Student: The target is an AlpA family transcriptional regulator from Thioalkalivibrio: MYNDTDTATPERLLRLRDVLDRTSMSRSAWYALIQRGEAPAPVKVGAAARWPESAVDAWIRRQVES

The starting antibody Fv, numbered sequentially along each chain, is: VH: QVQLVQSGAEVKKPGSSVKVSCKASGGSISTNAVSWVRQAPGQGLEWMGWIIALLDATNYAQKFQGRVIITADESSNTAYMELNSLKSEDTAVYYCAKLVQTPKKTGPYYDYEIKYIWGQGTMVTVSS VL: DIVLTQTPLSLPVSLGDQASISCRSSQSLLDSNGNNYLHWYLQKPGQSPKLLIYKASNRASGVPDRFSGSGSGTDFTLKISRVEAEDLGVYFCSQDFHDLYVTFGAGTKLELK

Computed backbone of the complex, before any changes:
């Protein structure tokens, strides 16, 4: 089981503002990446769009390593 | 598993409008892009536009700008494409398609595969 | 608009043959990160299109490994190592290099001799 064997790191949900700040992307650029399947899609929390921090950080890591 | 079911075939007169629905099951209509693509008889595919409803984001192909309206209704988990001022050249099968990101079986939880799920298509015939 | 030109438009084969389909773009589809925004679809008779290959060379989930994609920039190729009856239909290339536009090639009909 993933949770039983991995280092415990709490998952956080990020707002769009936090995502754009962390990735240095414009809103339109980020949405285009989502549309193409190249960036993580948001999850719905109530009426709000949120992004798992681990997904955003993984995306950043992939950009740095390319 | 995500499925997309579209509304039934329509016969329309020139100058009228059509609104095709695309209902999602097994996943949310709003959290990833839904695209609309058409195919005239014997011809290739033509992209019309996309929506990411949760982000209130839409984009239309320039050819259809001013004639097409793409919307979604979260409560019914349904996307819509409305095409106005119909001409005989608009006779086509209209498809919705949705991007789905699925976690990889053997990778970390945030690693995923990409899949595009297509609706069954809706024939719209524009004739006098 | 970016124009995609497919050749051939019709490709007669026998089962078991290797098949090769070309897609040429009027502009480069290669971005500064090394990604090629060229995708391949199969539309079987009476069915909606199905994604086969994304970003030039990546097989979509559930696609057999007899399908492979190659190429970069403006010239792309889809190969089928051993054609099976279920592979018959029309193959389209598509591009989404510019965020605002998707275009498709005219299609290549893979059919029995």
């Amino acid at each position: 089981m993933y949770n039983d064997t991995d280092t415990a790191t709490p998952e956080r949900l990020l707002r769009l503002r936090d995502v754009l700040d962390r990735t240095s992307m414009s809103r339109s650029a980020w949405y285009a990446l989502i549309q193409r399947g190249e960036a993580p899609a948001p999850v719905k929390v109530g009426a709000a769009a949120r992004w798992p921090e681990s997904a955003v950080d993984a995306w950043i890591r992939r950009q740095v390593e390319s | 598993q995500v499925q997309l079911v579209q509304s039934g075939a329509e016969v329309k007169k020139p100058g009228s409008s059509v609104k095709v629905s695309c209902k999602a099951s097994g996943g949310s209509i709003s959290t990833n892009a839904v695209s609309w693509v058409r195919q005239a008889p014997g011809q290739g595919l033509e992209w019309m536009g996309w929506i990411i409803a949760l982000l209130d984001a839409t984009n239309y192909a320039q050819k259809f700008q001013g004639r097409v309206i793409i919307t979604a209704d979260e409560s019914s988990n349904t996307a819509y494409m409305e095409l106005n001022s119909l001409k005989s050249e608009d006779t086509a099968v209209y498809y919705c398609a949705k991007l789905v990101q699925t976690p990889k079986k053997t990778g970390p939880y945030y690693d995923y595969e990409i899949k595009y799920i297509w609706g069954q298509g809706t024939m719209v015939t524009v004739s006098s | 608009d970016i124009v995609l030109t497919q050749t051939p438009l019709s490709l007669p084969v026998s089962l078991g043959d290797q098949a090769s389909i070309s897609c040429r773009s009027s502009q480069s589809l290669l971005d500064s990160n090394g990604n090629n925004y060229l995708h391949w679809y199969l539309q079987k008779p009476g069915q909606s299109p199905k994604l086969l290959i994304y970003k030039a060379s990546n097989r979509a989930s559930g696609v057999p490994d007899r399908f492979s994609g190659s190429g970069s920039g403006t010239d792309f190729t889809l190969k089928i190592s051993r054609v099976e009856a279920e592979d018959l239909g029309v193959y389209f290339c598509s591009q989404d290099f510019h965020d605002l536009y998707v275009t498709f090639g005219a299609g290549t009909k893979l059919e029995l001799k």

Tutor: All structures and effects here come from computation rather than experiment.

Student: What does heavy W50->K/G107->N/Y110->I do?

Tutor: It underperforms the starting design in silico. Heavy W50 originally rests against target Q35, and heavy Y110 against target A55 and A58, while heavy G107 has no steady partner. The mutant has no reliable pose, so the responsible substitution is unclear.

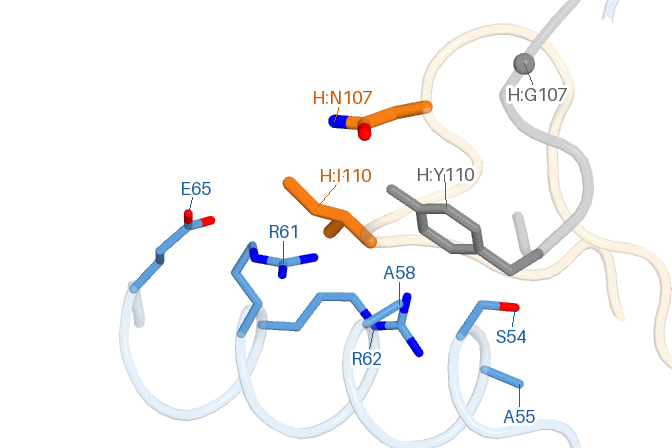
Heavy Y110->I/G107->N overlaid on the earlier pose near target A55, A58 and R61, with old side chains gray, new ones orange and target residues blue. Here and below, any dashes link polar atoms that lie close in one sampled model; the text counts only contacts that most of the models share.

Student: And heavy L99->E/light D96->W?

Tutor: Predicted binding is weaker. Heavy E99 hydrogen-bonds to the backbone of target G37, where leucine packed, but light W96 only grazes target Q35 and R36, losing the aspartate's packing against R36. Tryptophan may fit poorly there.

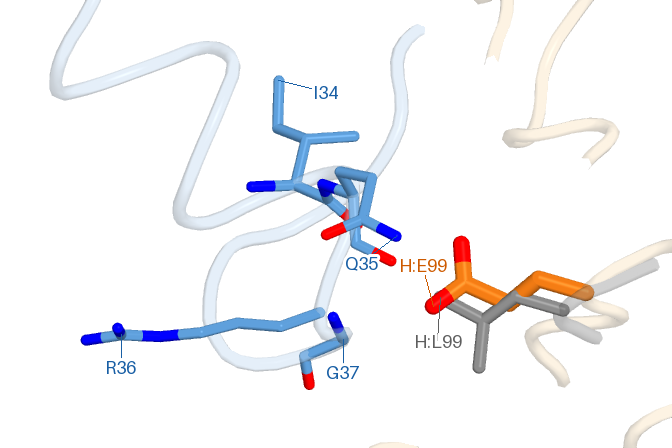
Heavy L99->E beside target R36 and G37.

Student: How about heavy T31->S/L54->G?

Tutor: It scores below the working design, still the starting sequence, and its placement is uncertain. Heavy T31 only brushes the target, whereas heavy L54 lies against target P42, K44 and A49. Removing that hydrophobic side chain is the likelier cost.

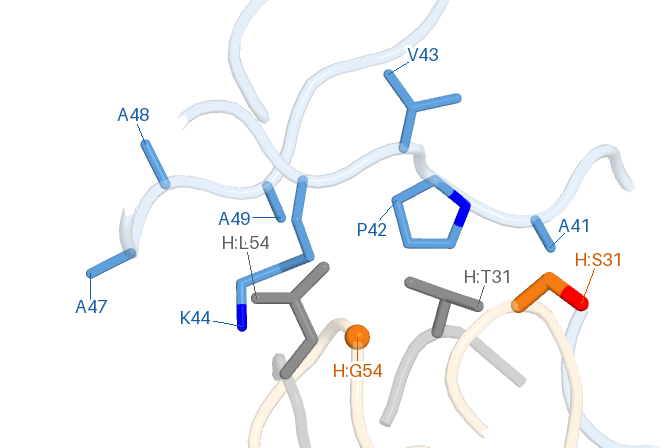
Heavy L54->G/T31->S near target P42, K44 and A49.

Student: What happens with heavy A33->Y/light F97->I?

Tutor: It is predicted to be very damaging, leaving no dependable pose. Heavy A33 sits against target Q35, where tyrosine may lack room, though replacing light F97, which skims target R36, could also matter.

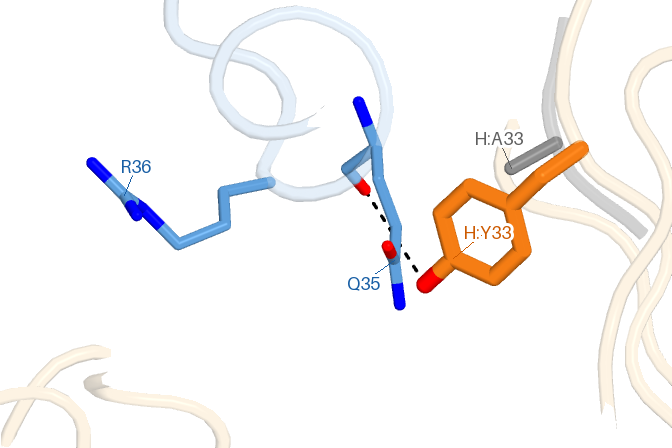
Heavy A33->Y beside target Q35 and R36.

Student: And heavy S35->G/L54->G?

Tutor: Predicted binding is much weaker, again without a settled pose. Heavy S35 hardly reaches target Q35, but heavy L54 is removed once more. The paired glycines might also loosen the binding loops.

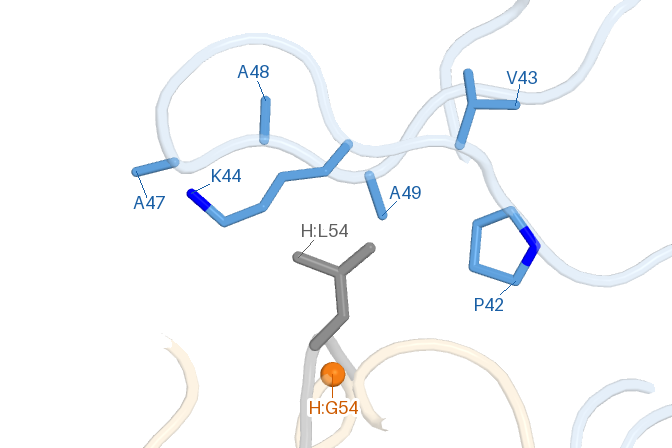
Heavy L54->G overlaid on the earlier pose near target P42, K44 and A49.

Student: What about heavy L55->P/light N33->I?

Tutor: This scores far below the working design and cannot be placed reliably. Light N33 is marginal, near target Q63, but heavy L55 nestles against target Y31, P42 and W51. Proline probably covers that hydrophobic patch poorly and constrains the loop.

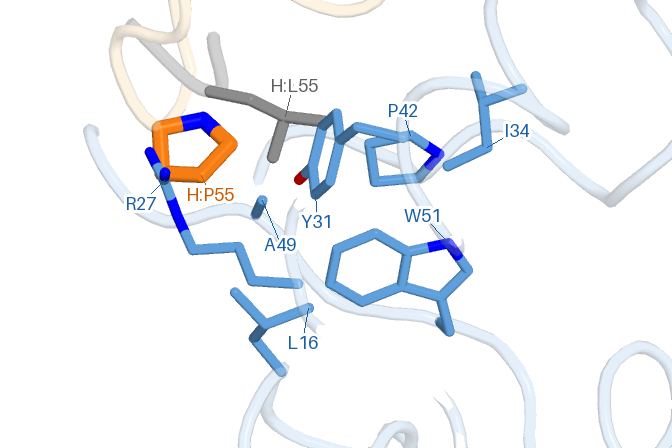
Heavy L55->P near target Y31, P42 and W51.

Student: How does heavy L99->F/light K55->D/D99->N fare?

Tutor: It is predicted to diminish binding sharply, with no trustworthy pose. The substitutions remove salt bridges from light K55 to target E38 and light D99 to target R36, and could put like charges together at E38. Extra bulk at heavy 99, against target G37, may contribute.

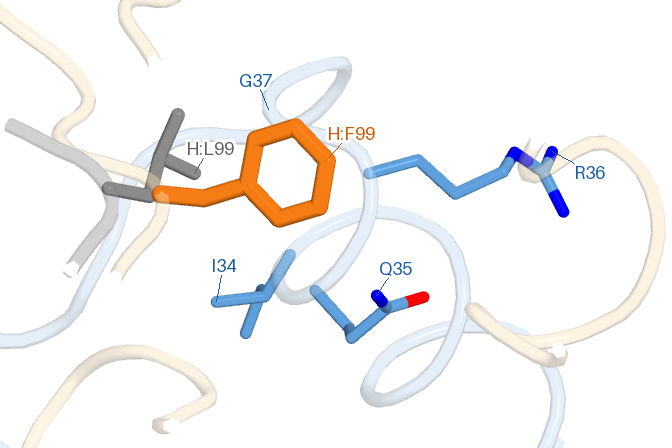
Heavy L99->F overlaid on the earlier pose near target R36 and G37.

Student: And heavy L54->S/light D99->Y?

Tutor: The mutant underperforms in silico. Heavy S54 still meets target K44 but loses P42 and A49. Light Y99 keeps target A32 but gives up the salt bridge to R36. Either loss could outweigh the contacts gained elsewhere.

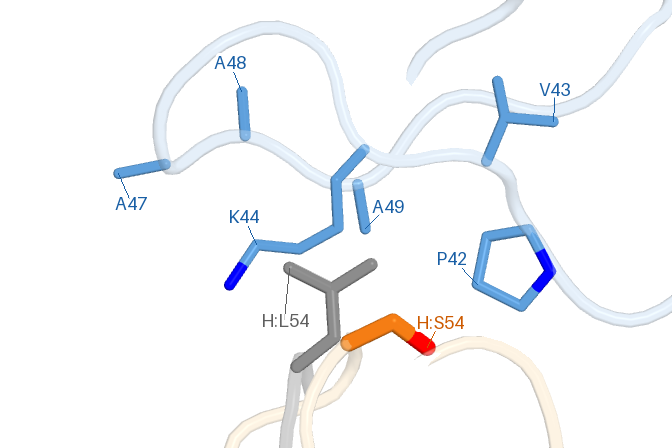
Heavy L54->S near target P42, K44 and A49.

Student: What does heavy S30->N/T31->S do?

Tutor: It is predicted to be tolerated, scoring about level, so the working design stays. Both positions lose a faint touch on target K44, and heavy S31 still skims target A41 and P42. Such peripheral contacts apparently matter little here.

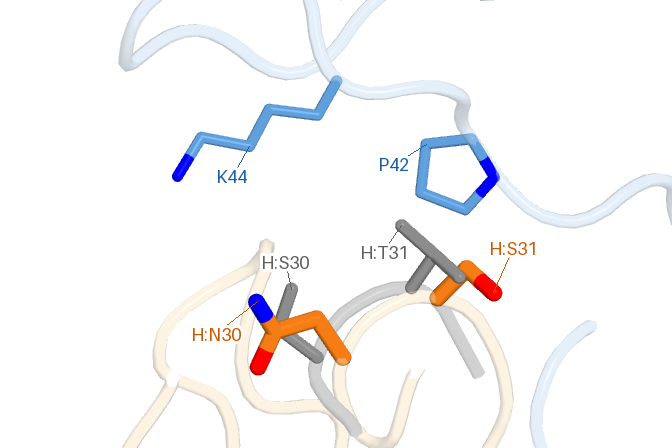
Heavy T31->S/S30->N near target P42 and K44.

Student: How about heavy I52->Y/L54->P?

Tutor: It underperforms badly in silico, and no clear pose emerges. Heavy I52 normally presses on target I34 and Q35. Tyrosine might crowd them, while proline might distort the loop that holds heavy L54 against target P42.

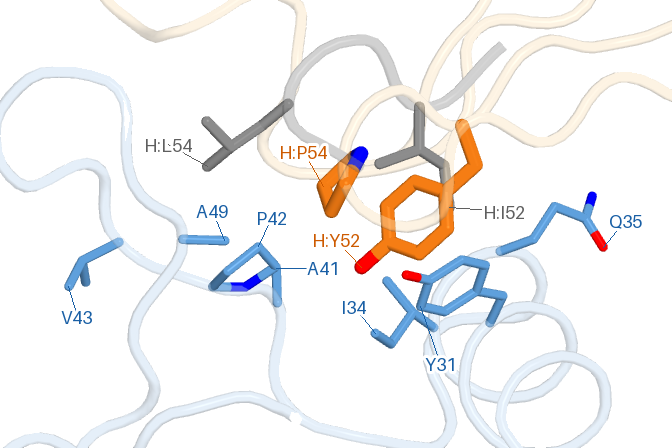
Heavy L54->P/I52->Y overlaid on the earlier pose near target I34, Q35 and P42.

Student: And heavy T31->S/light D31->F/D96->N?

Tutor: Predicted binding is stronger, and this becomes the working design. The substituted positions explain little: heavy S31 remains peripheral, light F31 has no steady partner, and light N96 packs against target R36 as aspartate did. Elsewhere, heavy Y109 gains target R62, heavy Y112 gains target Y2, and heavy Q101 bonds to target G37's backbone. The CDR-H3 loop may settle better, but no single substitution can be credited.

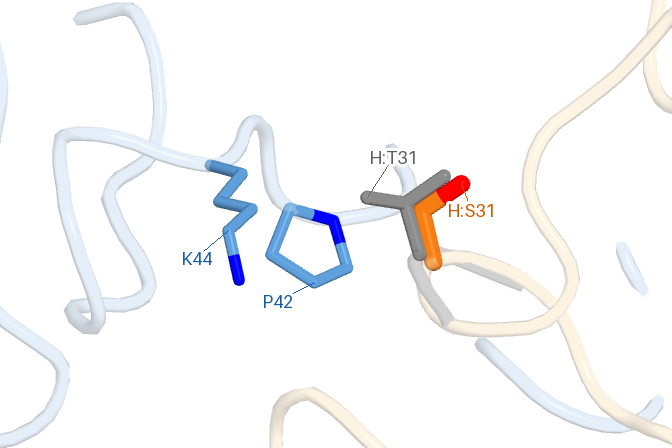
Heavy T31->S near target P42 and K44.

Student: What happens with heavy Y110->I/light F97->D?

Tutor: It outperforms the working design in silico and replaces it. Heavy I110 lies against target A58 and W59, where tyrosine met A55 and A58, so a branched hydrophobe may suit this helix face. Light D97 only skims target R36, though its charge is complementary. Heavy Y110->I also appeared in the first mutant, so its earlier showing may reflect its companions or background.

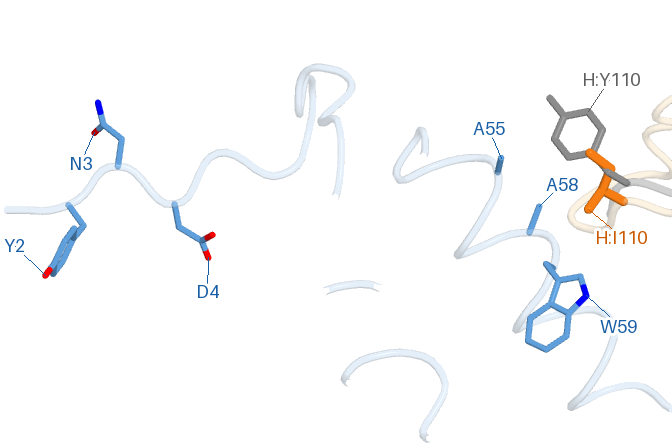
Heavy Y110->I near target A55, A58 and W59.

Student: And heavy L54->F/Y109->A?

Tutor: Predicted binding is essentially unchanged, and neither substitution is kept. Heavy F54 retains target P42, V43 and K44 but loses A49. Heavy A109 retains target R61 and R62 but loses E65. Unlike the glycine, serine and proline mutants, this one keeps a large hydrophobe at heavy 54, which may explain the tolerance.

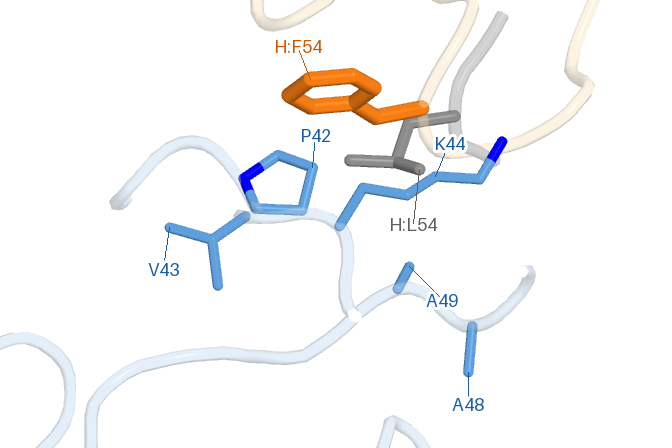
Heavy L54->F near target P42, V43 and K44.

Student: What about heavy Q101->N/Y112->F/I114->Y?

Tutor: It is predicted to be severely damaging. The shorter heavy N101 keeps the hydrogen bond to target G37's backbone but loses those to A39 and A41. Heavy F112 loses target E38. Heavy Y114 adds hydrogen bonds to target R36, G37 and E38, yet these apparently cannot compensate, and the loop's packing against target R61 and R62 also recedes.

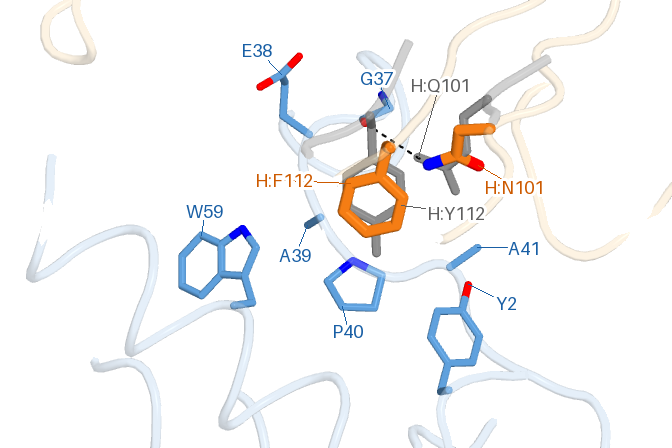
Heavy Y112->F/Q101->N near target G37, E38, A39 and A41.

Student: How does heavy P108->R/light L100->G do?

Tutor: It scores about the same, so it is not adopted. Heavy R108 keeps proline's contacts with target R61 and adds a salt bridge to E65, but sits near R61's like charge. Light G100 gives up packing against target A32, while light F31 gains target R36 and light N96 hydrogen-bonds to target Q35. Gains and losses may cancel.

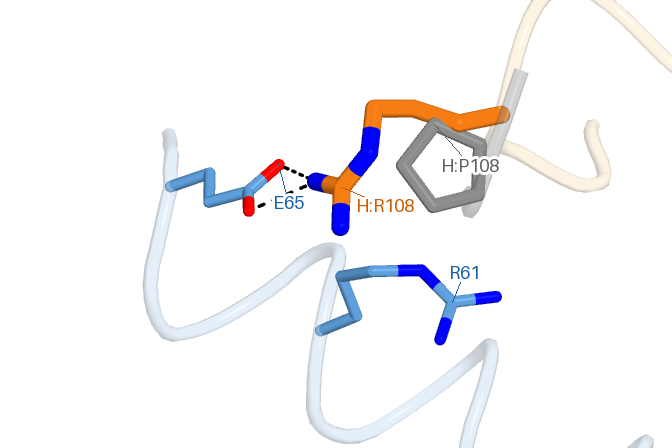
Heavy P108->R beside target R61 and E65.

Student: And heavy K105->R/light L100->G?

Tutor: This is predicted to boost binding, and both substitutions are kept. Heavy R105 hydrogen-bonds to target S54, whereas lysine had no steady partner. Light G100 again eases off target A32, and the same light F31 and N96 contacts appear, suggesting that glycine lets the light loops resettle. The difference from the previous mutant points to heavy R105, the retained heavy P108, or both.

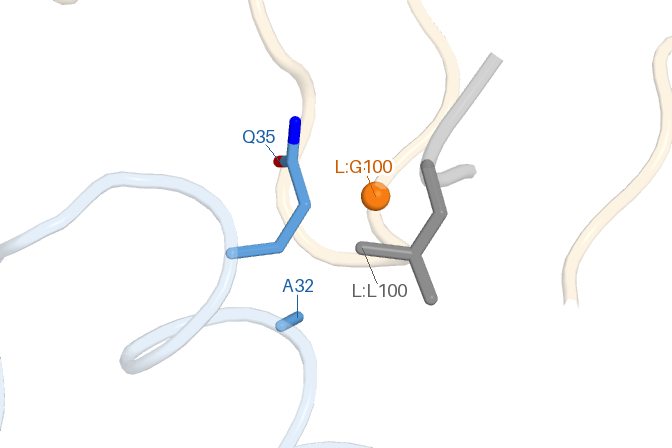
Light L100->G near target A32 and Q35.

Student: Which design is best overall?

Tutor: That last mutant, which scores far above the start and has a confidently predicted interface. It carries heavy T31->S/K105->R/Y110->I and light D31->F/D96->N/F97->D/L100->G: VH: QVQLVQSGAEVKKPGSSVKVSCKASGGSISSNAVSWVRQAPGQGLEWMGWIIALLDATNYAQKFQGRVIITADESSNTAYMELNSLKSEDTAVYYCAKLVQTPKRTGPYIDYEIKYIWGQGTMVTVSS VL: DIVLTQTPLSLPVSLGDQASISCRSSQSLLFSNGNNYLHWYLQKPGQSPKLLIYKASNRASGVPDRFSGSGSGTDFTLKISRVEAEDLGVYFCSQNDHDGYVTFGAGTKLELK

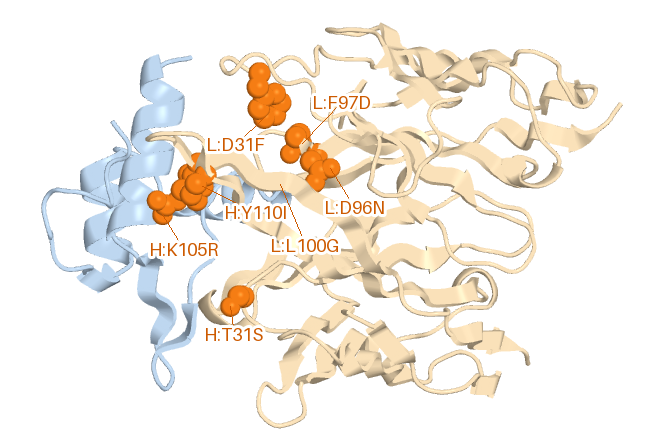
The final complex, with the target pale blue, the binder pale orange and side chains that differ from the start as orange spheres.

Student: What does this target want from a binder?

Tutor: The predictions favor hydrophobic cover from CDR-H2: heavy I52 on target I34 and Q35, leucine or phenylalanine at heavy 54 on target P42 to K44, and heavy L55 on target Y31, P42 and W51. Small heavy A33 and aromatic heavy W50 flank target Q35.

In CDR-H3, they favor heavy Q101 reaching the backbone of target G37, A39 and A41, with heavy Y112 alongside, heavy I110 on target A58 and W59, and heavy R105 bonding to target S54. Charges pair up: heavy E74 with target K44, heavy D111 with target R62, and light K55 with target E38. Light F31, N96 and D97 surround target R36.

Although substitutions were never tested singly, the predictions argue against small residues at heavy 54, proline at heavy 54 or 55, bulky rings at heavy 33 or 52 or light 96, shortening heavy Q101, and reversing light K55's charge.